Substitutions in a nanobody against a bacterial rhodanese domain-containing protein

Target, a bacterial rhodanese domain-containing protein: MARRTVHDLVAEAKAEIEELSSAEAKAELDAGDAMLIDIRDIRERVEQGVIPGSVSAPRGMLEFWFDPESPYHQERFRLDGRYIFHCASGWRSALAAKVIGELGFDNVAHLETGFSGWLADGYETENIEATSKWIKRPT

Starting nanobody: QVQLQESGGGLVQPGGSLRLSCAASGSSSTILLFGWYRQAPGKQRELVAAINSDGRTNYADSVKGRFTISRDNAKNTVYLQMNSLKPEDTAVYYCTAFTLEDDRFYWGQGTQVTVSS

A model of the two together, with the target as the first chain:
Amino acid sequence: MARRTVHDLVAEAKAEIEELSSAEAKAELDAGDAMLIDIRDIRERVEQGVIPGSVSAPRGMLEFWFDPESPYHQERFRLDGRYIFHCASGWRSALAAKVIGELGFDNVAHLETGFSGWLADGYETENIEATSKWIKRPT
Amino acid sequence: QVQLQESGGGLVQPGGSLRLSCAASGSSSTILLFGWYRQAPGKQRELVAAINSDGRTNYADSVKGRFTISRDNAKNTVYLQMNSLKPEDTAVYYCTAFTLEDDRFYWGQGTQVTVSS
Repeated sequence: MARRTVHDLVAEAKAEIEELSSAEAKAELDAGDAMLIDIRDIRERVEQGVIPGSVSAPRGMLEFWFDPESPYHQERFRLDGRYIFHCASGWRSALAAKVIGELGFDNVAHLETGFSGWLADGYETENIEATSKWIKRPT
Repeated sequence: QVQLQESGGGLVQPGGSLRLSCAASGSSSTILLFGWYRQAPGKQRELVAAINSDGRTNYADSVKGRFTISRDNAKNTVYLQMNSLKPEDTAVYYCTAFTLEDDRFYWGQGTQVTVSS
């Protein structure tokens, strides 16, 4: 039996989830219909910038912040909300959208091409200040 | 792994021009996106310009009409033509490259641009 790879998992997730273009995601955000969830590491956010209005929920805590049964649950993540997940390219966010859907969040999608696609499509980004004294730029 | 080598920085008078170059090496991976970011002393790093593999571009408002990003895919090199330079353009300019195969941004060491009389 051949082992499954991360690429297999991403492909399976993408087949099951709603994928949005940058334009589609922007339209939902402008209408106030969705929350854009940035699952990237804080260093990515500081180094590359962020999509305006996005909410940080790092991949490592994501399920625990979303699940209403988790002691780490954050009230802003309601089961009936509309959530669009994004990462750098759409790989991590595809996995995230799938697993959050399995927790009973029925209205989830991801940004298909991530932050890199958002940049390439000409959309606005904004800078943030580092919140950690020990975060350094990559060299 | 991708290695980025920047060049072309220096001292220039207001109203002058500089052309930055950044060559990528160390991998046969297709570079989906090249970009230039800058950081002035005491300021946050900011996007200057980005260009994807099909030639679409993104520019910060502060540089639109003055700076032009371009790329040479055969040489795996990105360029930033900076015209009508102002003292507020003084910063360290960092090249970045995003590869889909590695799902990450790579960064150069930066090159200083100083606009001063």

The site spans target residues 46–48, 87–92 and much of 113–130, a mixture of helices and loops. The nanobody meets it with its three binding loops (CDR1, CDR2 and CDR3) and several framework residues. Numbering is sequential along each chain and follows no antibody scheme. All structures here come from modelling, and their effects on binding are predicted, not measured. Each round alters the incumbent, the best nanobody so far.

1. Problem: In the starting nanobody, CDR2 Arg56 forms a salt bridge with target Asp121, while CDR3 Asp103 hydrogen-bonds to target Ser89 and rests against target Trp91. What do R56E and D103E do? Solution: The modelled interaction gets much weaker. No reliable pose emerges, so the new contacts are unknown. Glu56 may repel the target aspartate, and Glu103 may keep the charge but carry it too far out.

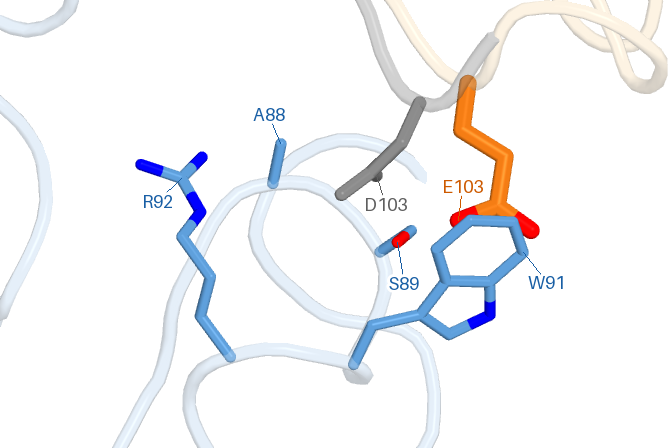
D103E is overlaid on the earlier pose near target Ala88, Ser89, Trp91 and Arg92, with the old side chain gray, the new one orange and target residues blue. The close-ups each come from a single predicted structure, whose polar contacts are dashed; the text follows the consensus of the predictions, so the two can differ.

2. Problem: CDR1 Leu33 lies against target Leu119 and Ala120, and CDR3 Phe105 against target Gln48, Phe115 and Ser116. How do L33Y and F105N fare? Solution: They greatly weaken the modelled interaction, and the nanobody cannot be placed with confidence. Tyrosine may crowd the target helix, while the small, polar asparagine would give up the ring's nonpolar packing.

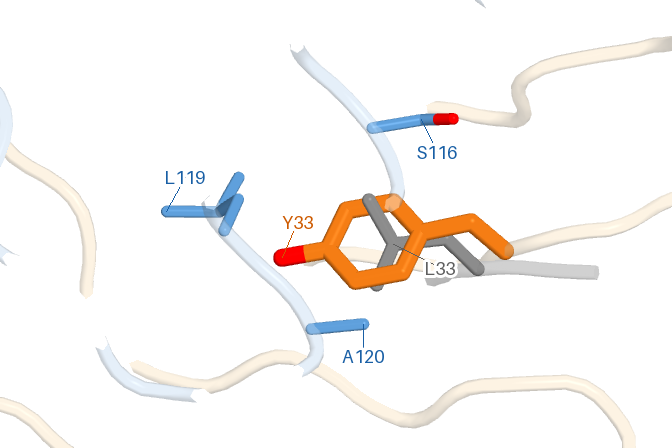
L33Y is shown beside target Ser116, Leu119 and Ala120.

3. Problem: R56Y replaces the partner of target Asp121, and D103G removes the side chain that meets target Ser89 and Trp91. What follows? Solution: The modelled interaction becomes far weaker, with no dependable pose. Tyrosine cannot form a salt bridge, and glycine has no side chain for hydrogen bonding and may loosen CDR3. Their shares of the loss cannot be separated.

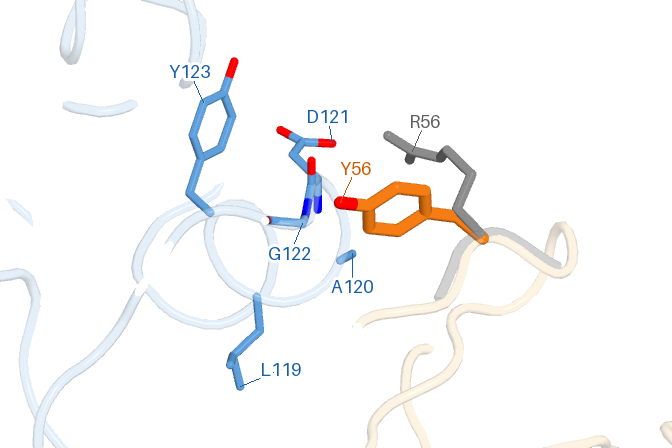
R56Y is overlaid on the earlier pose beside target Leu119 through Tyr123.

4. Problem: CDR3 Glu101 only grazes target Trp91, whereas Asp103 engages both that ring and target Ser89. What is the effect of E101R with D103N? Solution: The modelled interaction weakens sharply. Asn103 keeps both contacts and Asn52 gains a hydrogen bond to the backbone of target Ala120, but Phe98 loses its packing with target Ala88, as does Leu100 with target Trp91. Removing two negative charges and adding a positive one may shift how CDR3 sits.

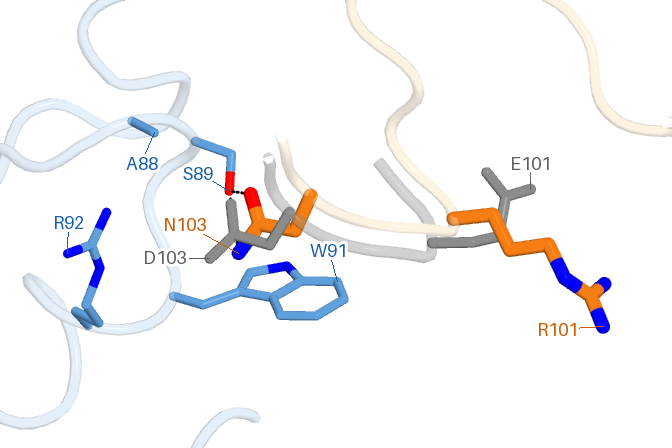
D103N and E101R appear with target Ala88, Ser89, Trp91 and Arg92.

5. Problem: R56K keeps a positive charge opposite target Asp121, and D103N puts an amide in place of the acid touching target Ser89 and Trp91. How does this pair compare? Solution: The modelled interaction gets weaker. Lys56 touches target Asp121 and hydrogen-bonds to its backbone but makes no salt bridge. Asn103 retains its contacts, and the nanobody's Gln44 and Asn52 gain bonds to the target backbone. Extra hydrogen bonds apparently do not offset the lost bridge or the lost charge at 103.

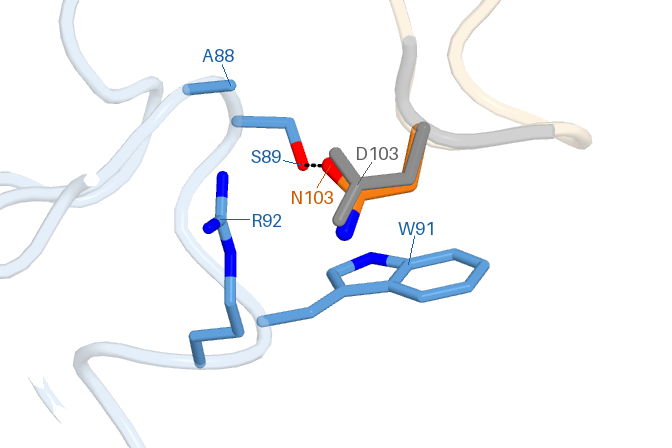
D103N is drawn among target Ala88, Ser89, Trp91 and Arg92.

6. Problem: Leu33 contacts target Leu119 and Ala120, and CDR2 Thr57 just brushes target Gly122. What comes of L33Y and T57R? Solution: A much weaker modelled interaction results, and the pose is uncertain. Both designs carrying Tyr33 behave this way, which suggests that the ring is too large here, although it is never tested alone.

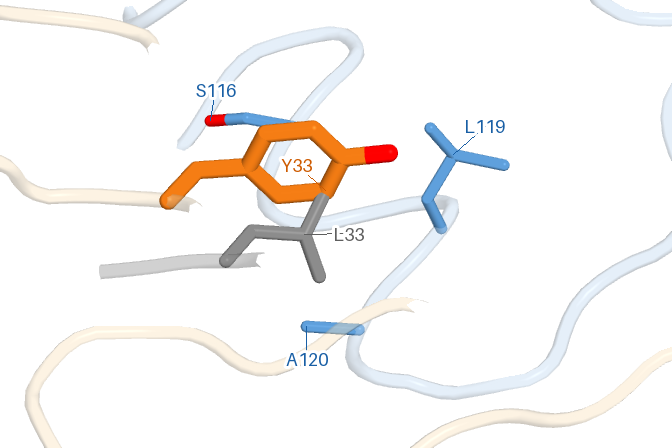
L33Y is seen against target Ser116, Leu119 and Ala120.

7. Problem: CDR1 Leu32 scarcely reaches target Ser116, while Phe105 sits against target Gln48, Phe115 and Ser116. What happens when L32F and F105L exchange their side chains? Solution: The modelled interaction is far weaker, and the starting design remains the incumbent. Without a trustworthy pose the cause is uncertain, but leucine may be unable to cover the surface that the flat ring at 105 covers.

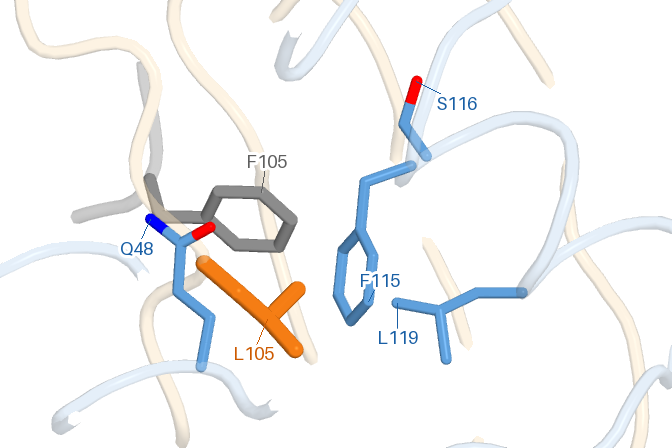
F105L is shown with target Gln48, Phe115, Ser116 and Leu119.

8. Problem: CDR2 Asn52 rests on target Ala120, and CDR3 Leu100 on target Trp91. Where do N52G and L100R lead? Solution: The modelled interaction gets stronger, and both substitutions enter the incumbent. Gly52 only skims target Ala120, and Arg100 lightly touches target Trp91 and Thr113. The nanobody's Asn58 trades a hydrogen bond to target Leu119 for packing, Arg56 loses its salt bridge, and Gln44 loses packing with target Ile128. These contacts do not explain the gain, though glycine may let CDR2 settle more easily against the helix.

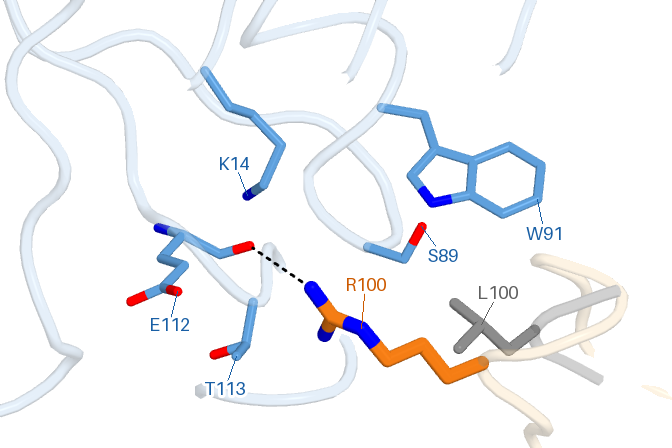
L100R appears with target Lys14, Ser89, Trp91, Glu112 and Thr113.

9. Problem: Arg56 now simply leans on target Asp121, and Phe105 still meets target Gln48, Phe115 and Ser116. What do R56E and F105D bring? Solution: They leave the modelled interaction much weaker, with no credible pose. Burying a carboxylate in place of an aromatic ring is probably costly, and Glu56 would face a like charge.

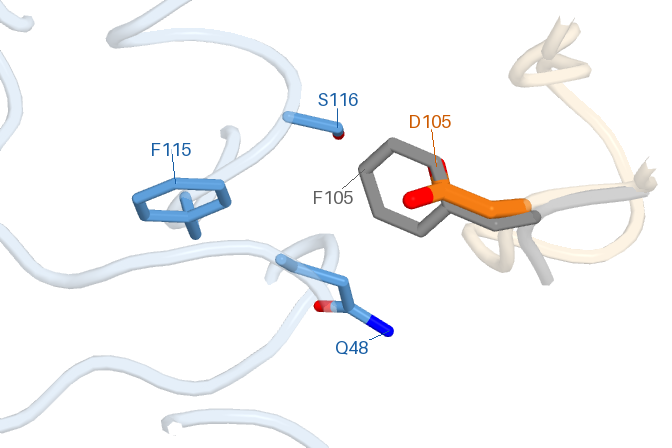
F105D is overlaid on the earlier pose near target Gln48, Phe115 and Ser116.

10. Problem: R100N shortens a side chain that brushes target Trp91 and Thr113, and F105Y adds a hydroxyl to the ring contacting target Gln48, Phe115 and Ser116. What is the result? Solution: The modelled interaction weakens. Asn100 grazes target Ser89 and Trp91, and Arg56 regains its salt bridge, but Tyr105 keeps only target Gln48. The hydroxyl plausibly displaces the ring from its other two partners.

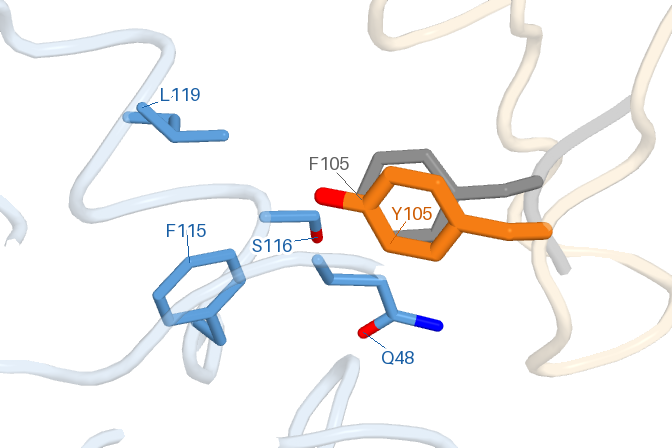
F105Y is drawn beside target Gln48, Phe115, Ser116 and Leu119.

11. Problem: Arg100 lightly touches target Trp91 and Thr113, and Glu101 skims the same tryptophan. How do R100E and E101H perform? Solution: The modelled interaction is essentially unchanged, so the incumbent stays. Both new residues make only glancing contact with target Trp91. Tolerance of a charge reversal suggests that position 100 lies at the rim of the interface.

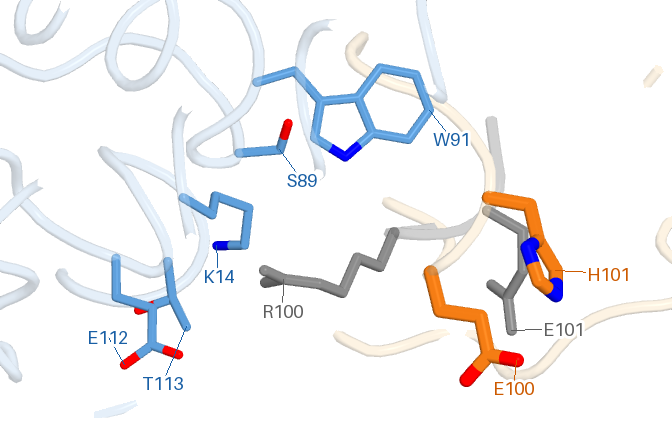
R100E and E101H are shown with target Lys14, Ser89, Trp91, Glu112 and Thr113.

12. Problem: Leu32 now just reaches target Ala120, and Glu101 just reaches target Trp91. What changes with L32D and E101A? Solution: The modelled interaction strengthens, and this design becomes the incumbent. Asp32 and Ala101 keep the same faint contacts. Elsewhere, Arg56 recovers its salt bridge with target Asp121, while Asn58 and Arg100 hydrogen-bond to the backbones of target Leu119 and Ser89, respectively. The benefit seems indirect, perhaps arising from how the loops settle.

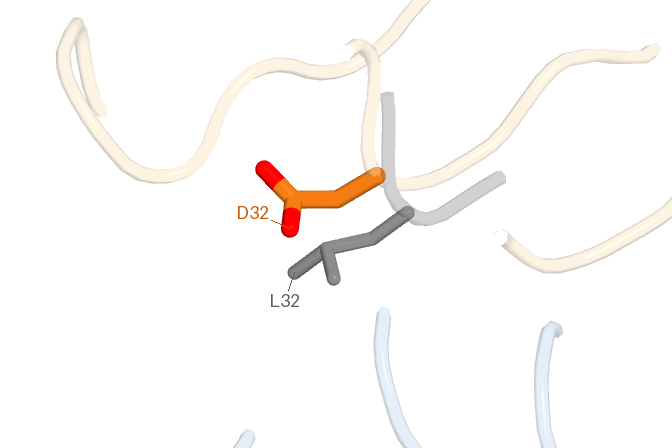
L32D is shown with no target residue near enough to draw.

13. Problem: Leu33 packs against target Leu119 and Ala120, and Asp103 engages target Ser89 and Trp91. What do L33V and D103N do? Solution: The modelled interaction gets weaker. Both new residues keep those partners, but Arg56 loses its salt bridge and Gln44 its bond to the backbone of target Glu129. One Asn58 hydrogen bond moves from target Leu119 to target Gly122. A shorter side chain at 33 or a neutral one at 103 may shift the whole nanobody slightly.

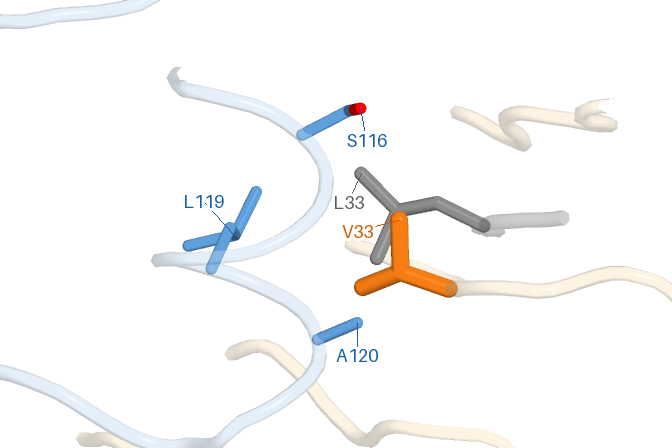
L33V appears beside target Ser116, Leu119 and Ala120.

14. Problem: Arg56 forms a salt bridge with target Asp121, and CDR3 Phe98 contacts target Ala88, Ser89 and Ser116. How do R56I and F98V fare? Solution: The modelled interaction grows stronger, and both are carried forward. Ile56 rests on target Asp121, and Val98 keeps only target Ser116, which Leu33 now also reaches. The backbone of the nanobody's Asp102 hydrogen-bonds to target Ser89, and Asp103 to the backbone of target Ala88, while Gln44 and Arg100 each lose a bond. Removing the ring at 98 may let CDR3 approach the target loop, though neither substitution is tested separately.

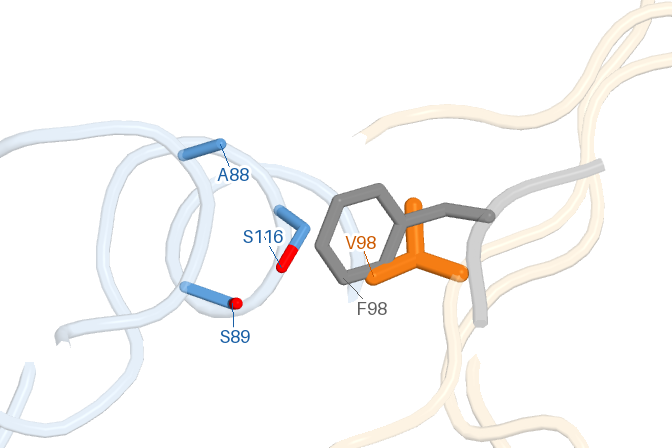
F98V is drawn with target Ala88, Ser89 and Ser116.

15. Problem: CDR1 Ser28 has no consistent target contact, and Gly52 skims target Ala120. What follows from S28I and G52N? Solution: The modelled interaction becomes much weaker. Ile28 likewise finds no lasting partner. Asn52 presses on target Ala120 again, while Ile56 leaves target Asp121 and Gln44 loses its bonds to the backbones of target Ile128 and Ala130. Together with round 8, this suggests that a side chain at 52 props the surfaces apart, although Ile28 could also contribute.

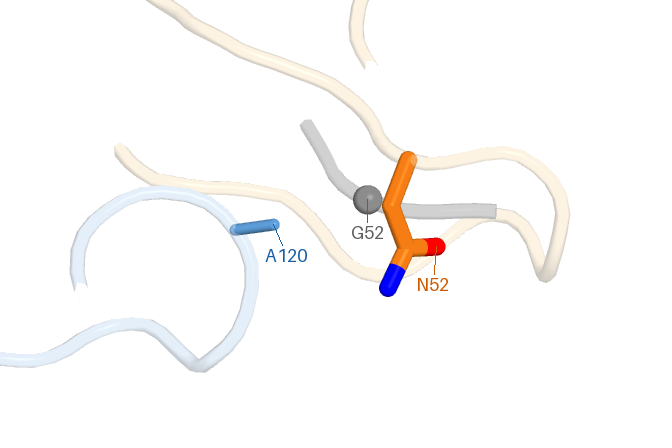
G52N is shown next to target Ala120.

16. Problem: Arg100 brushes target Trp91 and Thr113, and Phe105 now contacts target Gln48, Ala88, Phe115, Ser116 and Leu119. What is the effect of R100Y with F105G? Solution: The modelled interaction weakens greatly, and no convincing pose is found. Since position 100 accepts quite different residues, the likelier cause is the cavity left by removing the ring at 105.

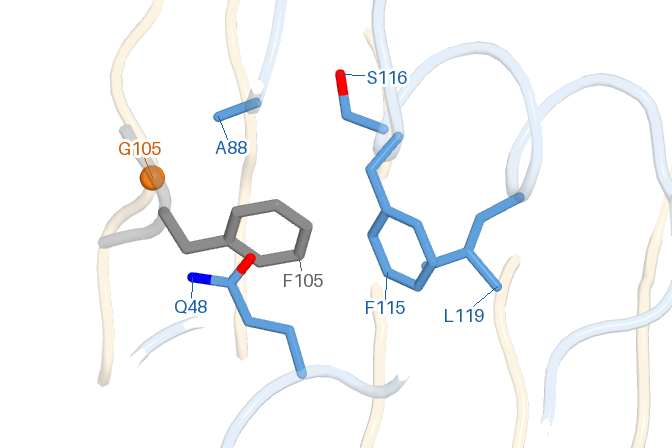
F105G is overlaid on the earlier pose among target Gln48, Ala88, Phe115, Ser116 and Leu119.

17. Problem: Leu33 lies across target Ser116, Leu119 and Ala120, and Ile56 against target Asp121. Where do L33V and I56T lead? Solution: The modelled interaction is weaker. Thr56 keeps its contact, but Val33 no longer reaches target Leu119, and Asp103 loses a bond to the backbone of target Gly90. Valine may be a little too short for ideal packing, which would also fit round 13.

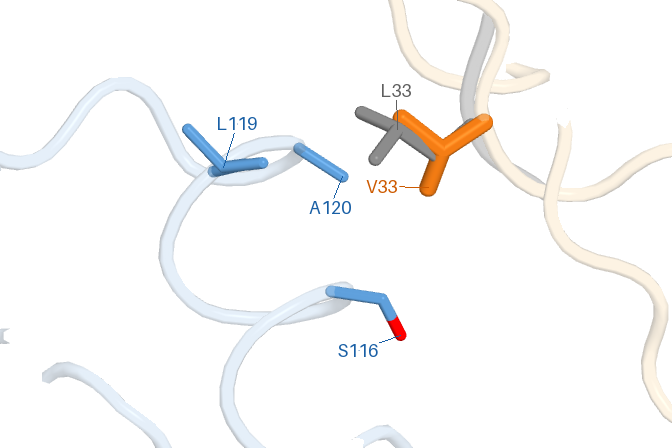
L33V is seen with target Ser116, Leu119 and Ala120.

18. Problem: Gly52 grazes target Ala120. Asp103 touches target Cys87 and Trp91, hydrogen-bonds to target Ala88, Ser89, Gly90 and Arg92, and forms a salt bridge with that arginine. What comes of G52Y and D103S? Solution: The modelled interaction gets far weaker, and the nanobody's placement is unreliable. Serine probably lacks the reach and charge to maintain that network, and tyrosine at 52 may collide with the target helix.

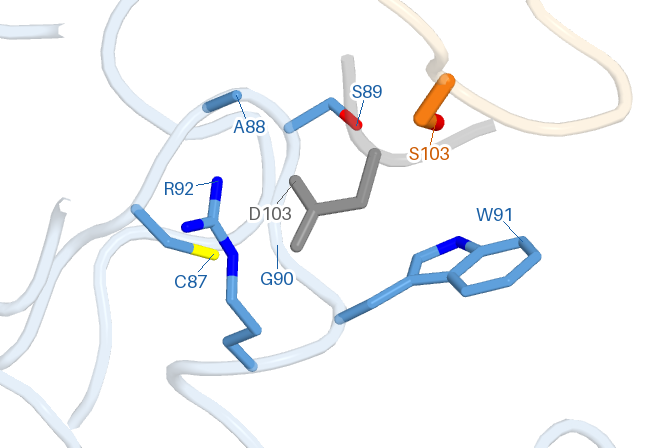
D103S is drawn beside target Cys87 through Arg92.

The best design overall is the incumbent from round 14, which carries L32D, N52G, R56I, F98V, L100R and E101A. Its modelled interaction is much stronger than that of the starting nanobody, and its interface is predicted with confidence.

Final nanobody: QVQLQESGGGLVQPGGSLRLSCAASGSSSTIDLFGWYRQAPGKQRELVAAIGSDGITNYADSVKGRFTISRDNAKNTVYLQMNSLKPEDTAVYYCTAVTRADDRFYWGQGTQVTVSS

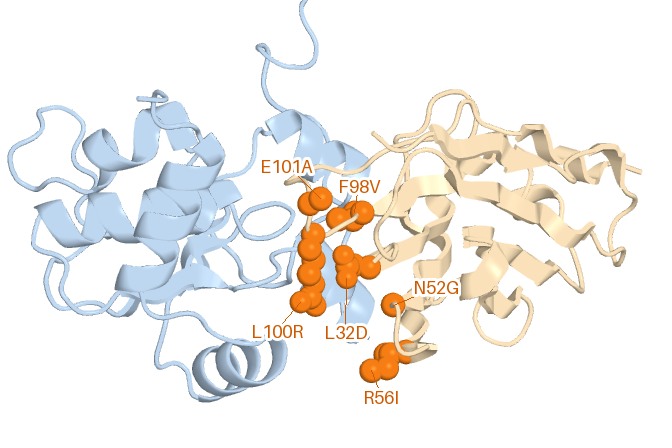
The final complex is shown with the target pale blue, the nanobody pale orange and the side chains that differ from the start as orange spheres.

Because the substitutions come in pairs, preferences at single positions are inferences. Above all, the predictions favor aspartate at nanobody position 103, where a short carboxylate meets the backbone of the target loop and the charge of target Arg92, and phenylalanine at 105, where a nonpolar ring nestles among target Gln48, Phe115 and Leu119. They also favor leucine at 33, spanning the helix from target Ser116 to Ala120. The nanobody's Tyr37, Gln44 and Asn58 add hydrogen bonds to the target backbone, and its Leu47 rests on target Leu119, though none of these is varied.

Around that core, the predictions favor leaving room, with glycine at 52 and valine at 98. Isoleucine serves at 56 without a salt bridge, aspartate is accommodated at 32, and positions 100 and 101 allow some variety. Designs are predicted to do better when they avoid tyrosine or valine at 33, added bulk at 52, an acid at 56 facing target Asp121, and any of the tested replacements for Asp103 or Phe105.